User: My target is a DUF3368 domain-containing protein: MKIVFNSSPLIFFSQLGFLEKSLDSNDNFYLPATVQQEINAKQDQSSETLNKLINQQKLIILNIKLISLANSLNERLGKGESDAITLGIELQTDYIILDDFAARKEALHLGLNAKGTLAIIRKLLKEGKIEIENLESFYQRLREINFRVKREIFESIFGD

The starting design is a 69-residue minibinder: MSEFEKELLKVFERRLKEQERLRGVKVPQKVRDKQFRKLLRLAEANPDATEEERDEHVFIIVNLEEDDQ

This is the structural model for those sequences.
């Protein structure tokens, strides 16, 4: 599969320690240069981890070509989100990873399959690629890294 | 079923159909029922949710990948 990342999911996966596991497949993983620049602005462990994976070609950086589409999207969305959606169109991506609800709706309107960070974590759990020993501790970890999710939403995603 | 539940079901089914089209699969009835029950529980827990918040809840639930086995 072809998969495009926005900044927010990459940062959260790095902070949660799931980033390398999220790339542990035969899929192709991409991000636009704008998303790399947004992550590198932090100059922290997330930035270092991202750059290592890029150097290993586990994440591939591409420049977008459809500039008019990206500029149109940027009237309503952030630059990283706009470039990620544009890249998703160019690659005919199988899915795009976005957390912002407005960005996910726009991606759907353009025919892209948009997934959030927690949906991908749930997928990794069900595939046995990651383990979460205690859901309450995991919820508290999400709060510590400023991943904002209502408890009821979290329970709907990870509960039965 | 209440009028609220009927309207929620219509929104849920519309968004689920969009997801089925994008994924090229049909979601089994057992999974659809489970997703709708989760959505009803969210609605009960959030009686004052705005229309936009309810649309987001539906979007989240239908975008979960559920095993049908």
């Amino acid at each position: 599969m072809k998969i495009v990342f926005n900044s927010s999911p990459l940062i959260f996966f790095s902070q949660l320690g799931f980033l390398e596991k999220s790339l542990d497949s035969n899929d192709n993983f991409y991000l636009p240069a704008t998303v790399q620049q947004e992550i590198n602005a932090k100059q922290d462990q997330s930035s270092e981890t991202l750059n290592k994976l890029i150097n290993q070609q586990k994440l591939i950086i591409l420049n977008i070509k459809l500039i008019s589409l990206a500029n149109s999207l940027n009237e309503r969305l952030g630059k990283g989100e706009s470039d990620a959606i544009t890249l998703g169109i160019e690659l005919q991506t199988d899915y795009i990873i976005l957390d912002d609800f407005a960005a996910r709706k726009e991606a759907l309107h353009l025919g892209l399959n948009a997934k959030g960070t927690l949906a991908i974590i749930r997928k990794l759990l069900k595939e046995g690629k990651i383990e979460i020993e205690n859901l309450e501790s995991f919820y508290q970890r999400l709060r510590e890294i400023n991943f904002r999710v209502k408890r009821e939403i979290f329970e709907s995603i990870f509960g039965d | 079923m209440s009028e609220f539940e009927k309207e929620l079901l219509k929104v849920f089914e519309r968004r689920l159909k969009e997801q089925e089209r994008l994924r090229g699969v049909k979601v089994p009835q057992k999974v659809r029922d489970k997703q709708f029950r989760k959505l009803l529980r969210l609605a009960e827990a959030n009686p004052d949710a705005t229309e936009e918040e309810r649309d987001e809840h539906v979007f989240i639930i239908v975008n979960l990948e559920e095993d049908d086995q």

How does it sit on the target?

Expert: All structures and binding effects here come from computation, not experiment. The binder's third helix makes most of the contacts. Its Phe59 lies against target Phe101, Arg104 and Leu108, and its Ile60 and Leu64 meet target Ile157. Binder Glu53 pairs with target Lys150, and binder Glu66 with target Arg122 and Lys126. From the other helices, Leu22 reaches target Leu108, and Leu42 meets target Glu152 and Ile153. Each mutant carries swaps in the binder and is compared with the template, the best design so far.

User: Would Asp55Glu/Asn63Asp bind better or worse than the start?

Expert: Asp55 grazes target Phe101 and Lys105, and Asn63 makes a backbone hydrogen bond to target Lys115. Predicted binding is far better, and this mutant becomes the template. Glu55 rests on Phe101 and forms a salt bridge with Lys105, while Asp63 adds one with target Arg104. Longer reach and added negative charge probably suit this basic patch.

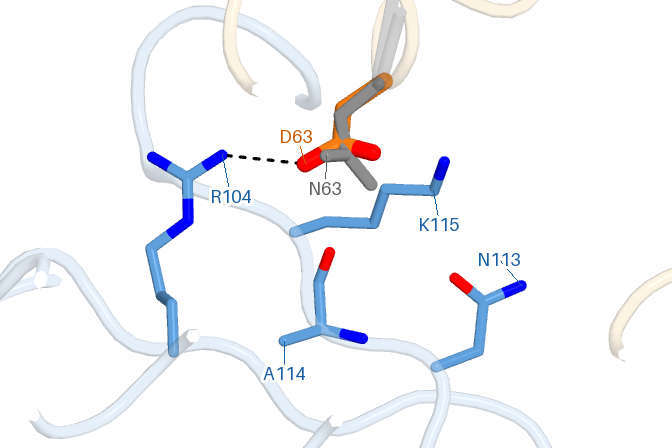
Asn63Asp, with the old side chain gray, the new one orange, and target residues including Arg104 and Lys115 blue. Dashes in these pictures mark polar contacts in a single prediction; the text goes by what most predictions agree on, which may be fewer bonds.

User: Does Glu55Asp/Asp63Asn/Glu65Trp compromise recognition?

Expert: These acids pair with target Lys105, Arg104 and Lys115, respectively. Yes, predicted recognition suffers greatly. Trp65 lies against target Tyr95, Lys115, Ile120 and Lys123, but that apparently cannot repay three lost salt bridges.

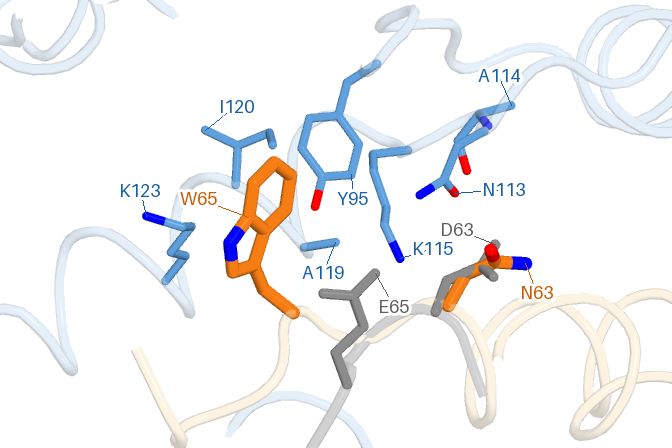
Glu65Trp and Asp63Asn near target Tyr95, Lys115 and Ile120.

User: Imagine the template with only Arg23Ala/Asp63Asn. How would affinity compare?

Expert: Arg23 brushes target Asn113, and Asp63 pairs with target Arg104. Expected affinity is much lower. Ala23 remains marginal, while Asn63 hydrogen-bonds to the backbone of target Ala114. The lost salt bridge may contribute, as may binder Leu22 leaving target Leu108 and Leu112.

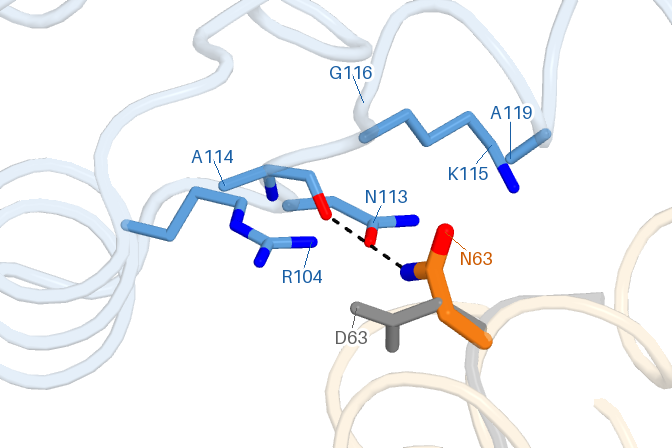
Asp63Asn with target Arg104, Ala114 and Lys115.

User: I only have budget for improvements. Does Glu56Phe/His57Met/Glu65Tyr qualify?

Expert: The old residues touch target Phe101, Ile153 and Lys115, respectively. It doesn't; computed binding drops sharply. Phe56 reaches both Phe101 and Ile153, but Met57 has no lasting contact and Tyr65 only skims Lys115. Binder Glu66 also loses target Arg122, so the extra packing seems to cost too much charge pairing.

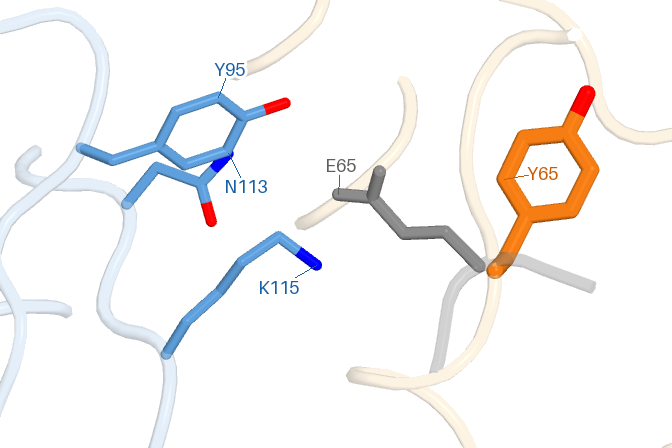
Glu65Tyr beside target Tyr95, Asn113 and Lys115.

User: With Ile60Thr/Asp63Asn/Glu66Arg, would the complex be more or less stable?

Expert: Ile60 sits on target Ile153 and Ile157, while the acids pair with target Arg104 and Arg122. The complex is predicted to be far less stable. The binder cannot be placed reliably, so its new contacts are unknown. Plausibly, threonine suits the hydrophobic patch poorly and arginine repels its basic neighbours.

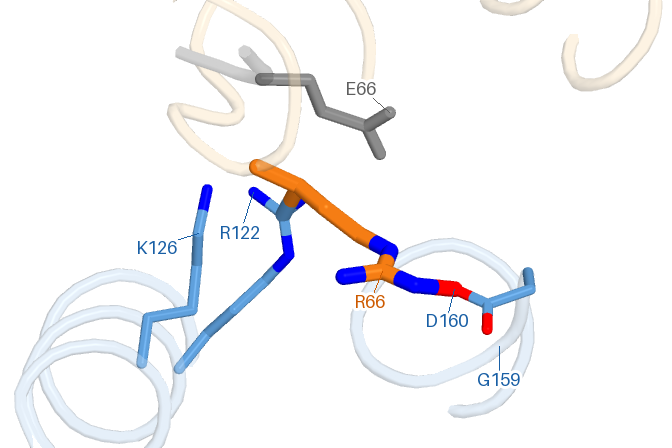
Glu66Arg with target Arg122, Lys126 and Asp160.

User: Would Arg15Met/Glu56Tyr/Glu65Asp bind better or worse?

Expert: The originals meet target Leu108, Phe101 and Lys115, in that order. Modelled binding is far worse. Tyr56 keeps Phe101 and adds target Ile153, but Met15 disengages and the shorter Asp65 loses Lys115. Binder Glu66 again loses its salt bridge, suggesting a similarly poor trade.

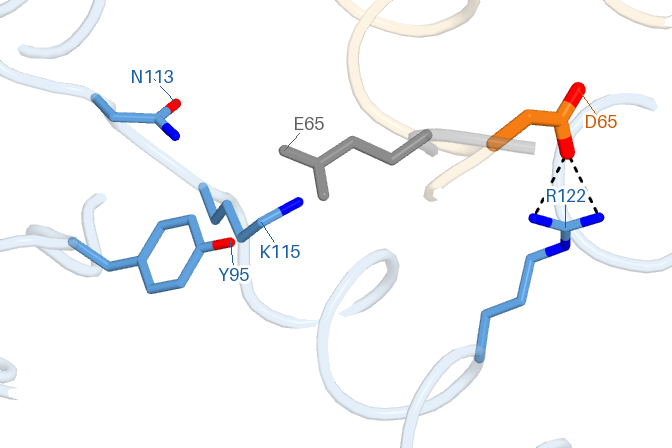
Glu65Asp near target Lys115 and Arg122.

User: Does Arg32Lys/Glu65Tyr compromise recognition?

Expert: Arg32 has no regular partner, while Glu65 pairs with target Lys115. Yes, severely, according to the prediction. Neither new residue holds the target, and binder Leu22 slips off target Leu112 and Asn113. Since the swap at 32 is conservative, Glu65Tyr is the likelier cause.

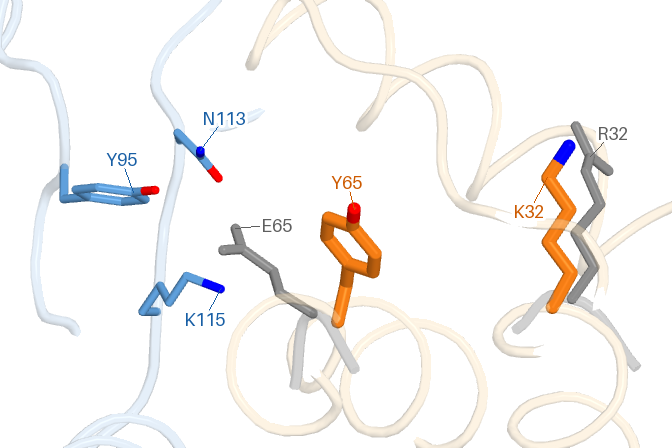
Glu65Tyr and Arg32Lys, with target Tyr95, Asn113 and Lys115.

User: How would affinity compare with Arg54Leu/Leu64Val/Glu65Trp?

Expert: Arg54 makes no lasting contact, Leu64 touches target Ala119, Arg122 and Ile157, and Glu65 pairs with target Lys115. Predicted affinity is much higher, making this the template. Val64 keeps only Ile157, and neither Leu54 nor Trp65 engages the target. Elsewhere, binder Glu56 gains a salt bridge to target Arg104, and binder Leu22 and Arg23 reach target His109 and Leu108, respectively. The binder may settle differently, though no single swap can be credited. Evidently Glu65 is dispensable in this combination.

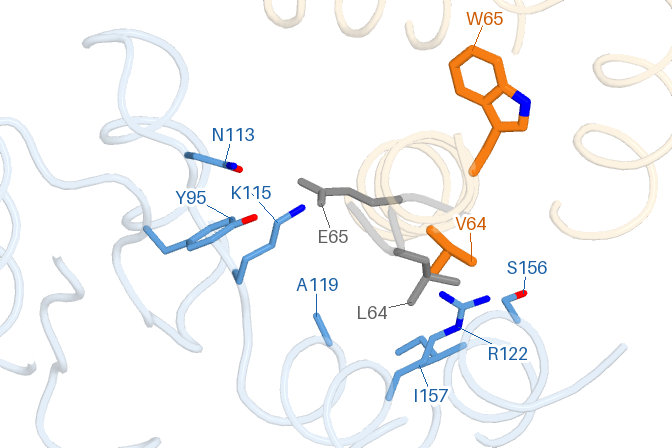
Leu64Val and Glu65Trp with target Lys115, Arg122 and Ile157.

User: Does Arg41Lys/His57Val/Phe59Ile earn a place in my budget?

Expert: Arg41 grazes target Glu152, His57 touches target Ile153 and hydrogen-bonds to Ser156, and Phe59 spans target Phe101, Arg104 and Leu108. No, predicted binding falls steeply. Lys41 sits free, Val57 touches Ser156 without the hydrogen bond, and Ile59 keeps only Phe101. These smaller, branched side chains probably cannot cover what the rings do.

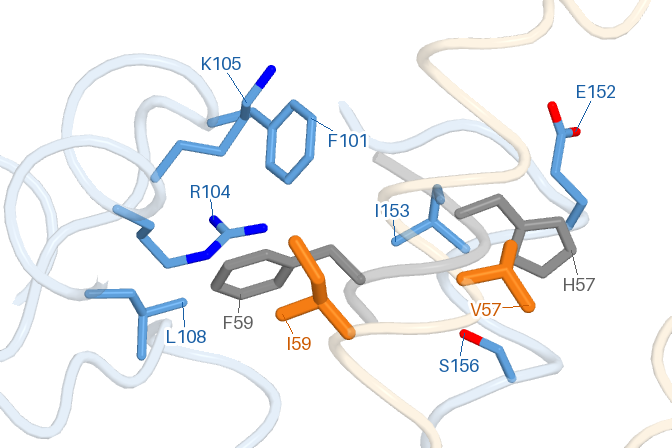
Phe59Ile and His57Val with target Phe101, Leu108, Ile153 and Ser156.

User: Would Glu13Lys/Lys26Glu make the complex more or less stable?

Expert: Neither original residue steadily touches the target. Computed stability is about equal, so the template stays. The replacements also lack partners, which probably explains why both charge reversals are tolerated.

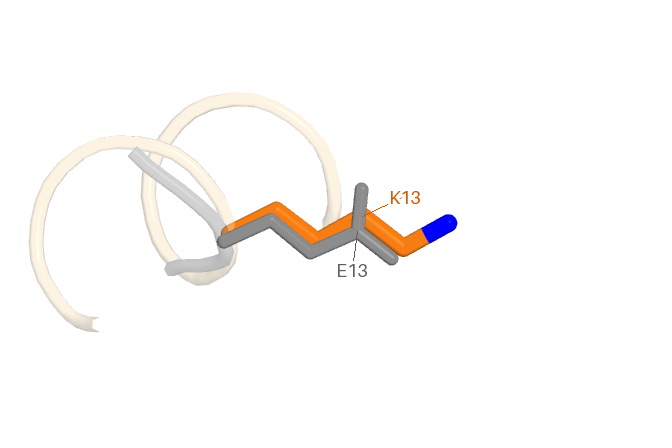
Glu13Lys, with no target residue close enough to draw.

User: Is Leu22Met/Glu52Trp/Glu55Met a better or worse binder?

Expert: Leu22 lies on target Leu108 and His109. Both glutamates touch target Phe101, and Glu55 pairs with target Lys105. It is predicted to be far worse. No dependable arrangement emerges to explain why, though a lost salt bridge and crowding near Phe101 are possibilities.

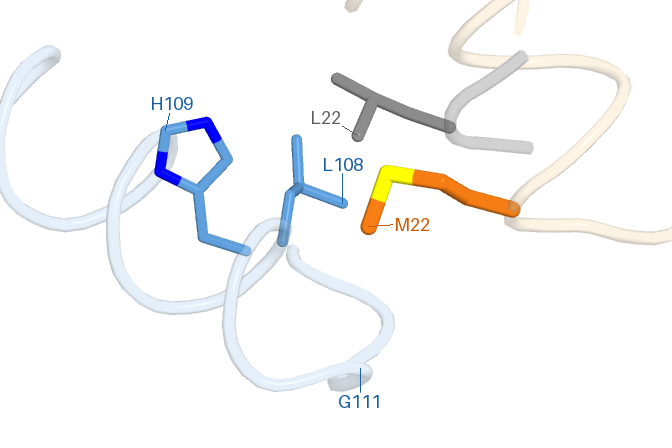
Leu22Met with target Leu108, His109 and Gly111.

User: Does Arg14Lys/Ala45Phe/Val64Ile impair recognition?

Expert: Arg14 has no steady partner, Ala45 meets target Glu152, and Val64 meets target Ile157. No, modelled recognition is essentially unaffected, and the template stays. Lys14 remains free, Phe45 keeps Glu152, and Ile64 shifts to target Arg122. The extra bulk seems to fit without adding much.

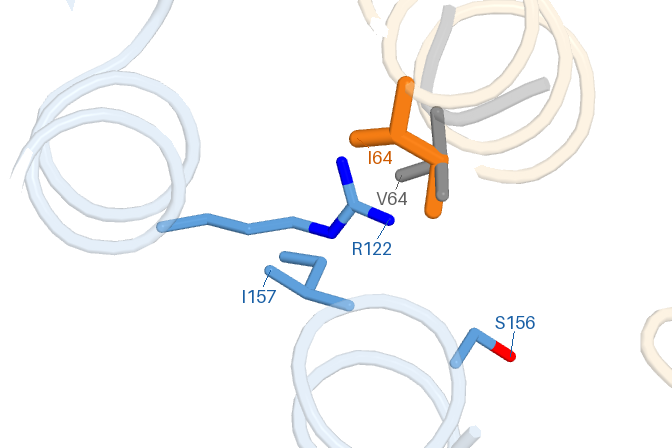
Val64Ile near target Arg122, Ser156 and Ile157.

User: Suppose only Arg41Leu/Leu42Val changes. What happens to affinity?

Expert: Arg41 brushes target Glu152, while Leu42 covers target Lys150, Glu152 and Ile153. Expected affinity is lower. Leu41 makes no lasting contact, and Val42 retains only Glu152, probably because valine is too short to span the patch.

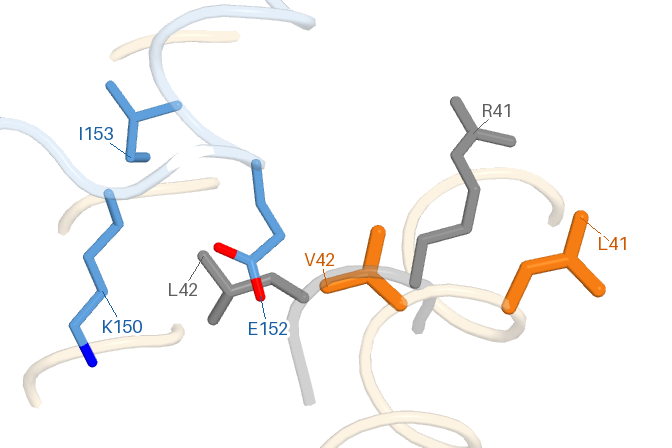
Leu42Val and Arg41Leu beside target Lys150, Glu152 and Ile153.

User: Does Gln19Ser/Asn46Glu/Asp63Glu qualify as an improvement?

Expert: Gln19 skims target Leu108, Asn46 touches target Lys150 and hydrogen-bonds to Glu152, and Asp63 now pairs with target Lys115. It doesn't; predicted binding goes down. Ser19 loses contact, Glu46 puts a negative charge beside Glu152, and Glu63 loses the salt bridge. Repulsion and an ill-fitting longer acid may both contribute.

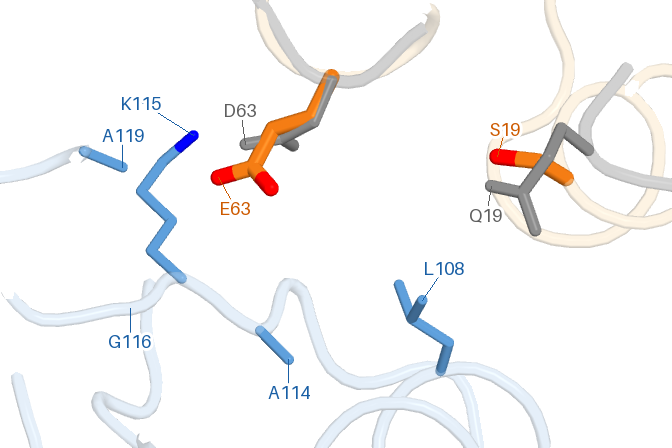
Asp63Glu and Gln19Ser with target Leu108, Ala114 and Lys115.

User: If Glu52Trp/His57Lys/Phe59Ile goes in, how stable is the complex?

Expert: Glu52 touches target Phe101, His57 meets target Ile153 and Ser156, and Phe59 covers target Phe101, Arg104 and Leu108. It is computed to be much less stable. Trp52 only grazes Phe101, Lys57 keeps the Ser156 hydrogen bond but loses Ile153, and Ile59 loses Arg104. Thinner packing along the helix is the likely reason.

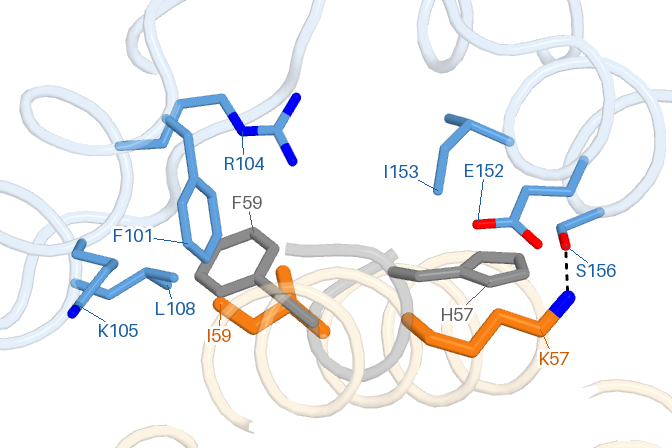
Phe59Ile and His57Lys with target Phe101, Arg104, Ile153 and Ser156.

User: Would Leu42Tyr/His57Val bind better or worse?

Expert: Leu42 contacts target Lys150, Glu152 and Ile153, and His57 contacts target Ile153 and Ser156. Predicted binding is worse. Tyr42 keeps all three partners and Val57 keeps Ile153, but the Ser156 hydrogen bond disappears, as does binder Glu53's salt bridge to Lys150. Those polar losses may account for the decline.

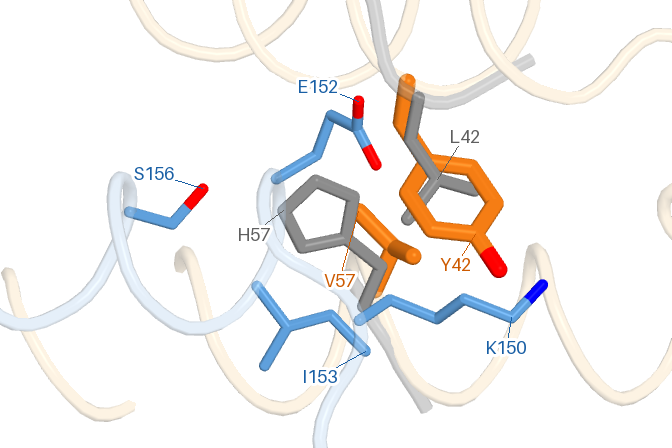
Leu42Tyr and His57Val near target Lys150, Ile153 and Ser156.

User: Does Glu13Lys/Leu22Tyr/Ile61Leu compromise recognition?

Expert: Glu13 has no partner, Leu22 rests on target Leu108 and His109, and Ile61 brushes target Ser156. No, predicted recognition improves, and this becomes the template. The new residues have the same contacts, which leaves the gain unexplained. Tyrosine's broader ring may cover its patch better, but that swap is not tested alone.

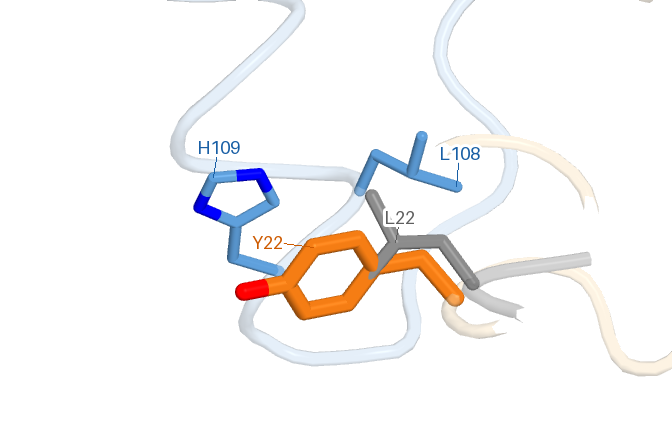
Leu22Tyr beside target Leu108 and His109.

User: Picture the template with Lys38Leu/Leu42Tyr. How does affinity compare?

Expert: Lys38 skims target Ser156 and Asp160, while Leu42 meets target Lys150 and Glu152. Modelled affinity is lower. Leu38 only brushes Ser156, and Tyr42 adds target Ile153, but binder Glu53 and Asn46 lose their hold on Lys150. Both Tyr42 mutants break the Glu53 salt bridge, suggesting that the ring disturbs it.

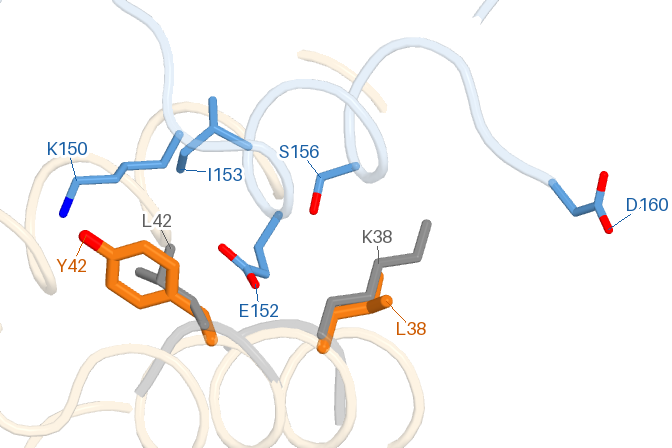
Leu42Tyr and Lys38Leu with target Lys150, Glu152 and Ser156.

User: Would Glu55Asp/Asp63Ser qualify for my budget?

Expert: Glu55 touches target Phe101 and pairs with Lys105, and Asp63 pairs with target Lys115. It wouldn't; predicted binding is flat, and the template stays. Asp55 keeps Phe101 and its salt bridge here, while Ser63 has no lasting contact. Binder Asp67 also pairs with Lys115 in the template, perhaps making Asp63 expendable.

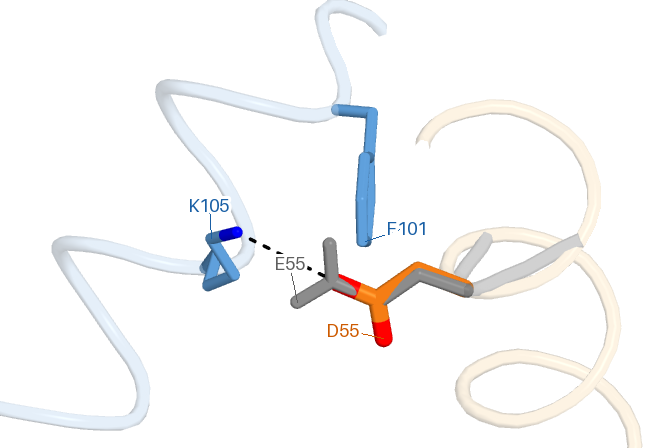
Glu55Asp beside target Phe101 and Lys105.

User: Which design is best overall?

Expert: The one carrying Glu13Lys/Leu22Tyr/Arg54Leu/Asp55Glu/Ile61Leu/Asn63Asp/Leu64Val/Glu65Trp. Its interface is confidently modelled, and it is predicted to bind far better than the start.

Its sequence is: MSEFEKELLKVFKRRLKEQERYRGVKVPQKVRDKQFRKLLRLAEANPDATEEELEEHVFILVDVWEDDQ

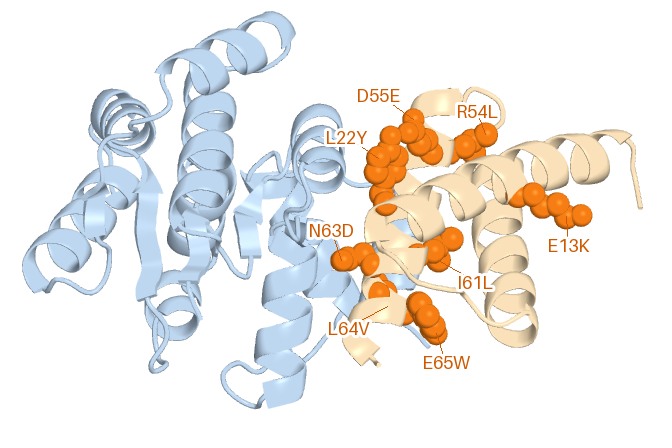
The final complex, with the target pale blue, the binder pale orange, and side chains that differ from the start as orange spheres.

User: What does this target want from a binder?

Expert: The predictions favor a third helix that surrounds hydrophobic contacts with acids. Binder Glu53, Glu55 and Glu56 pair with target Lys150, Lys105 and Arg104, respectively. Binder Asp63 and Asp67 share target Lys115, and binder Asp68 meets target Arg122 and Lys126. Individual acids depend on context, since the final template tolerates aspartate at 55 together with serine at 63.

For packing, they favor binder Phe59 across target Phe101, Arg104 and Leu108, binder His57 against target Ile153 and Ser156, and aliphatic residues at 60 and 64 near target Ile157. Outside that helix, they favor leucine at 42, neutral asparagine at 46, and leucine or perhaps preferably tyrosine at 22.

They disfavor isoleucine at 59, replacing His57, valine or tyrosine at 42, aromatics at 52 or 56, and an acid at 46 facing target Glu152. Because every mutant combines swaps, each of these preferences remains an inference.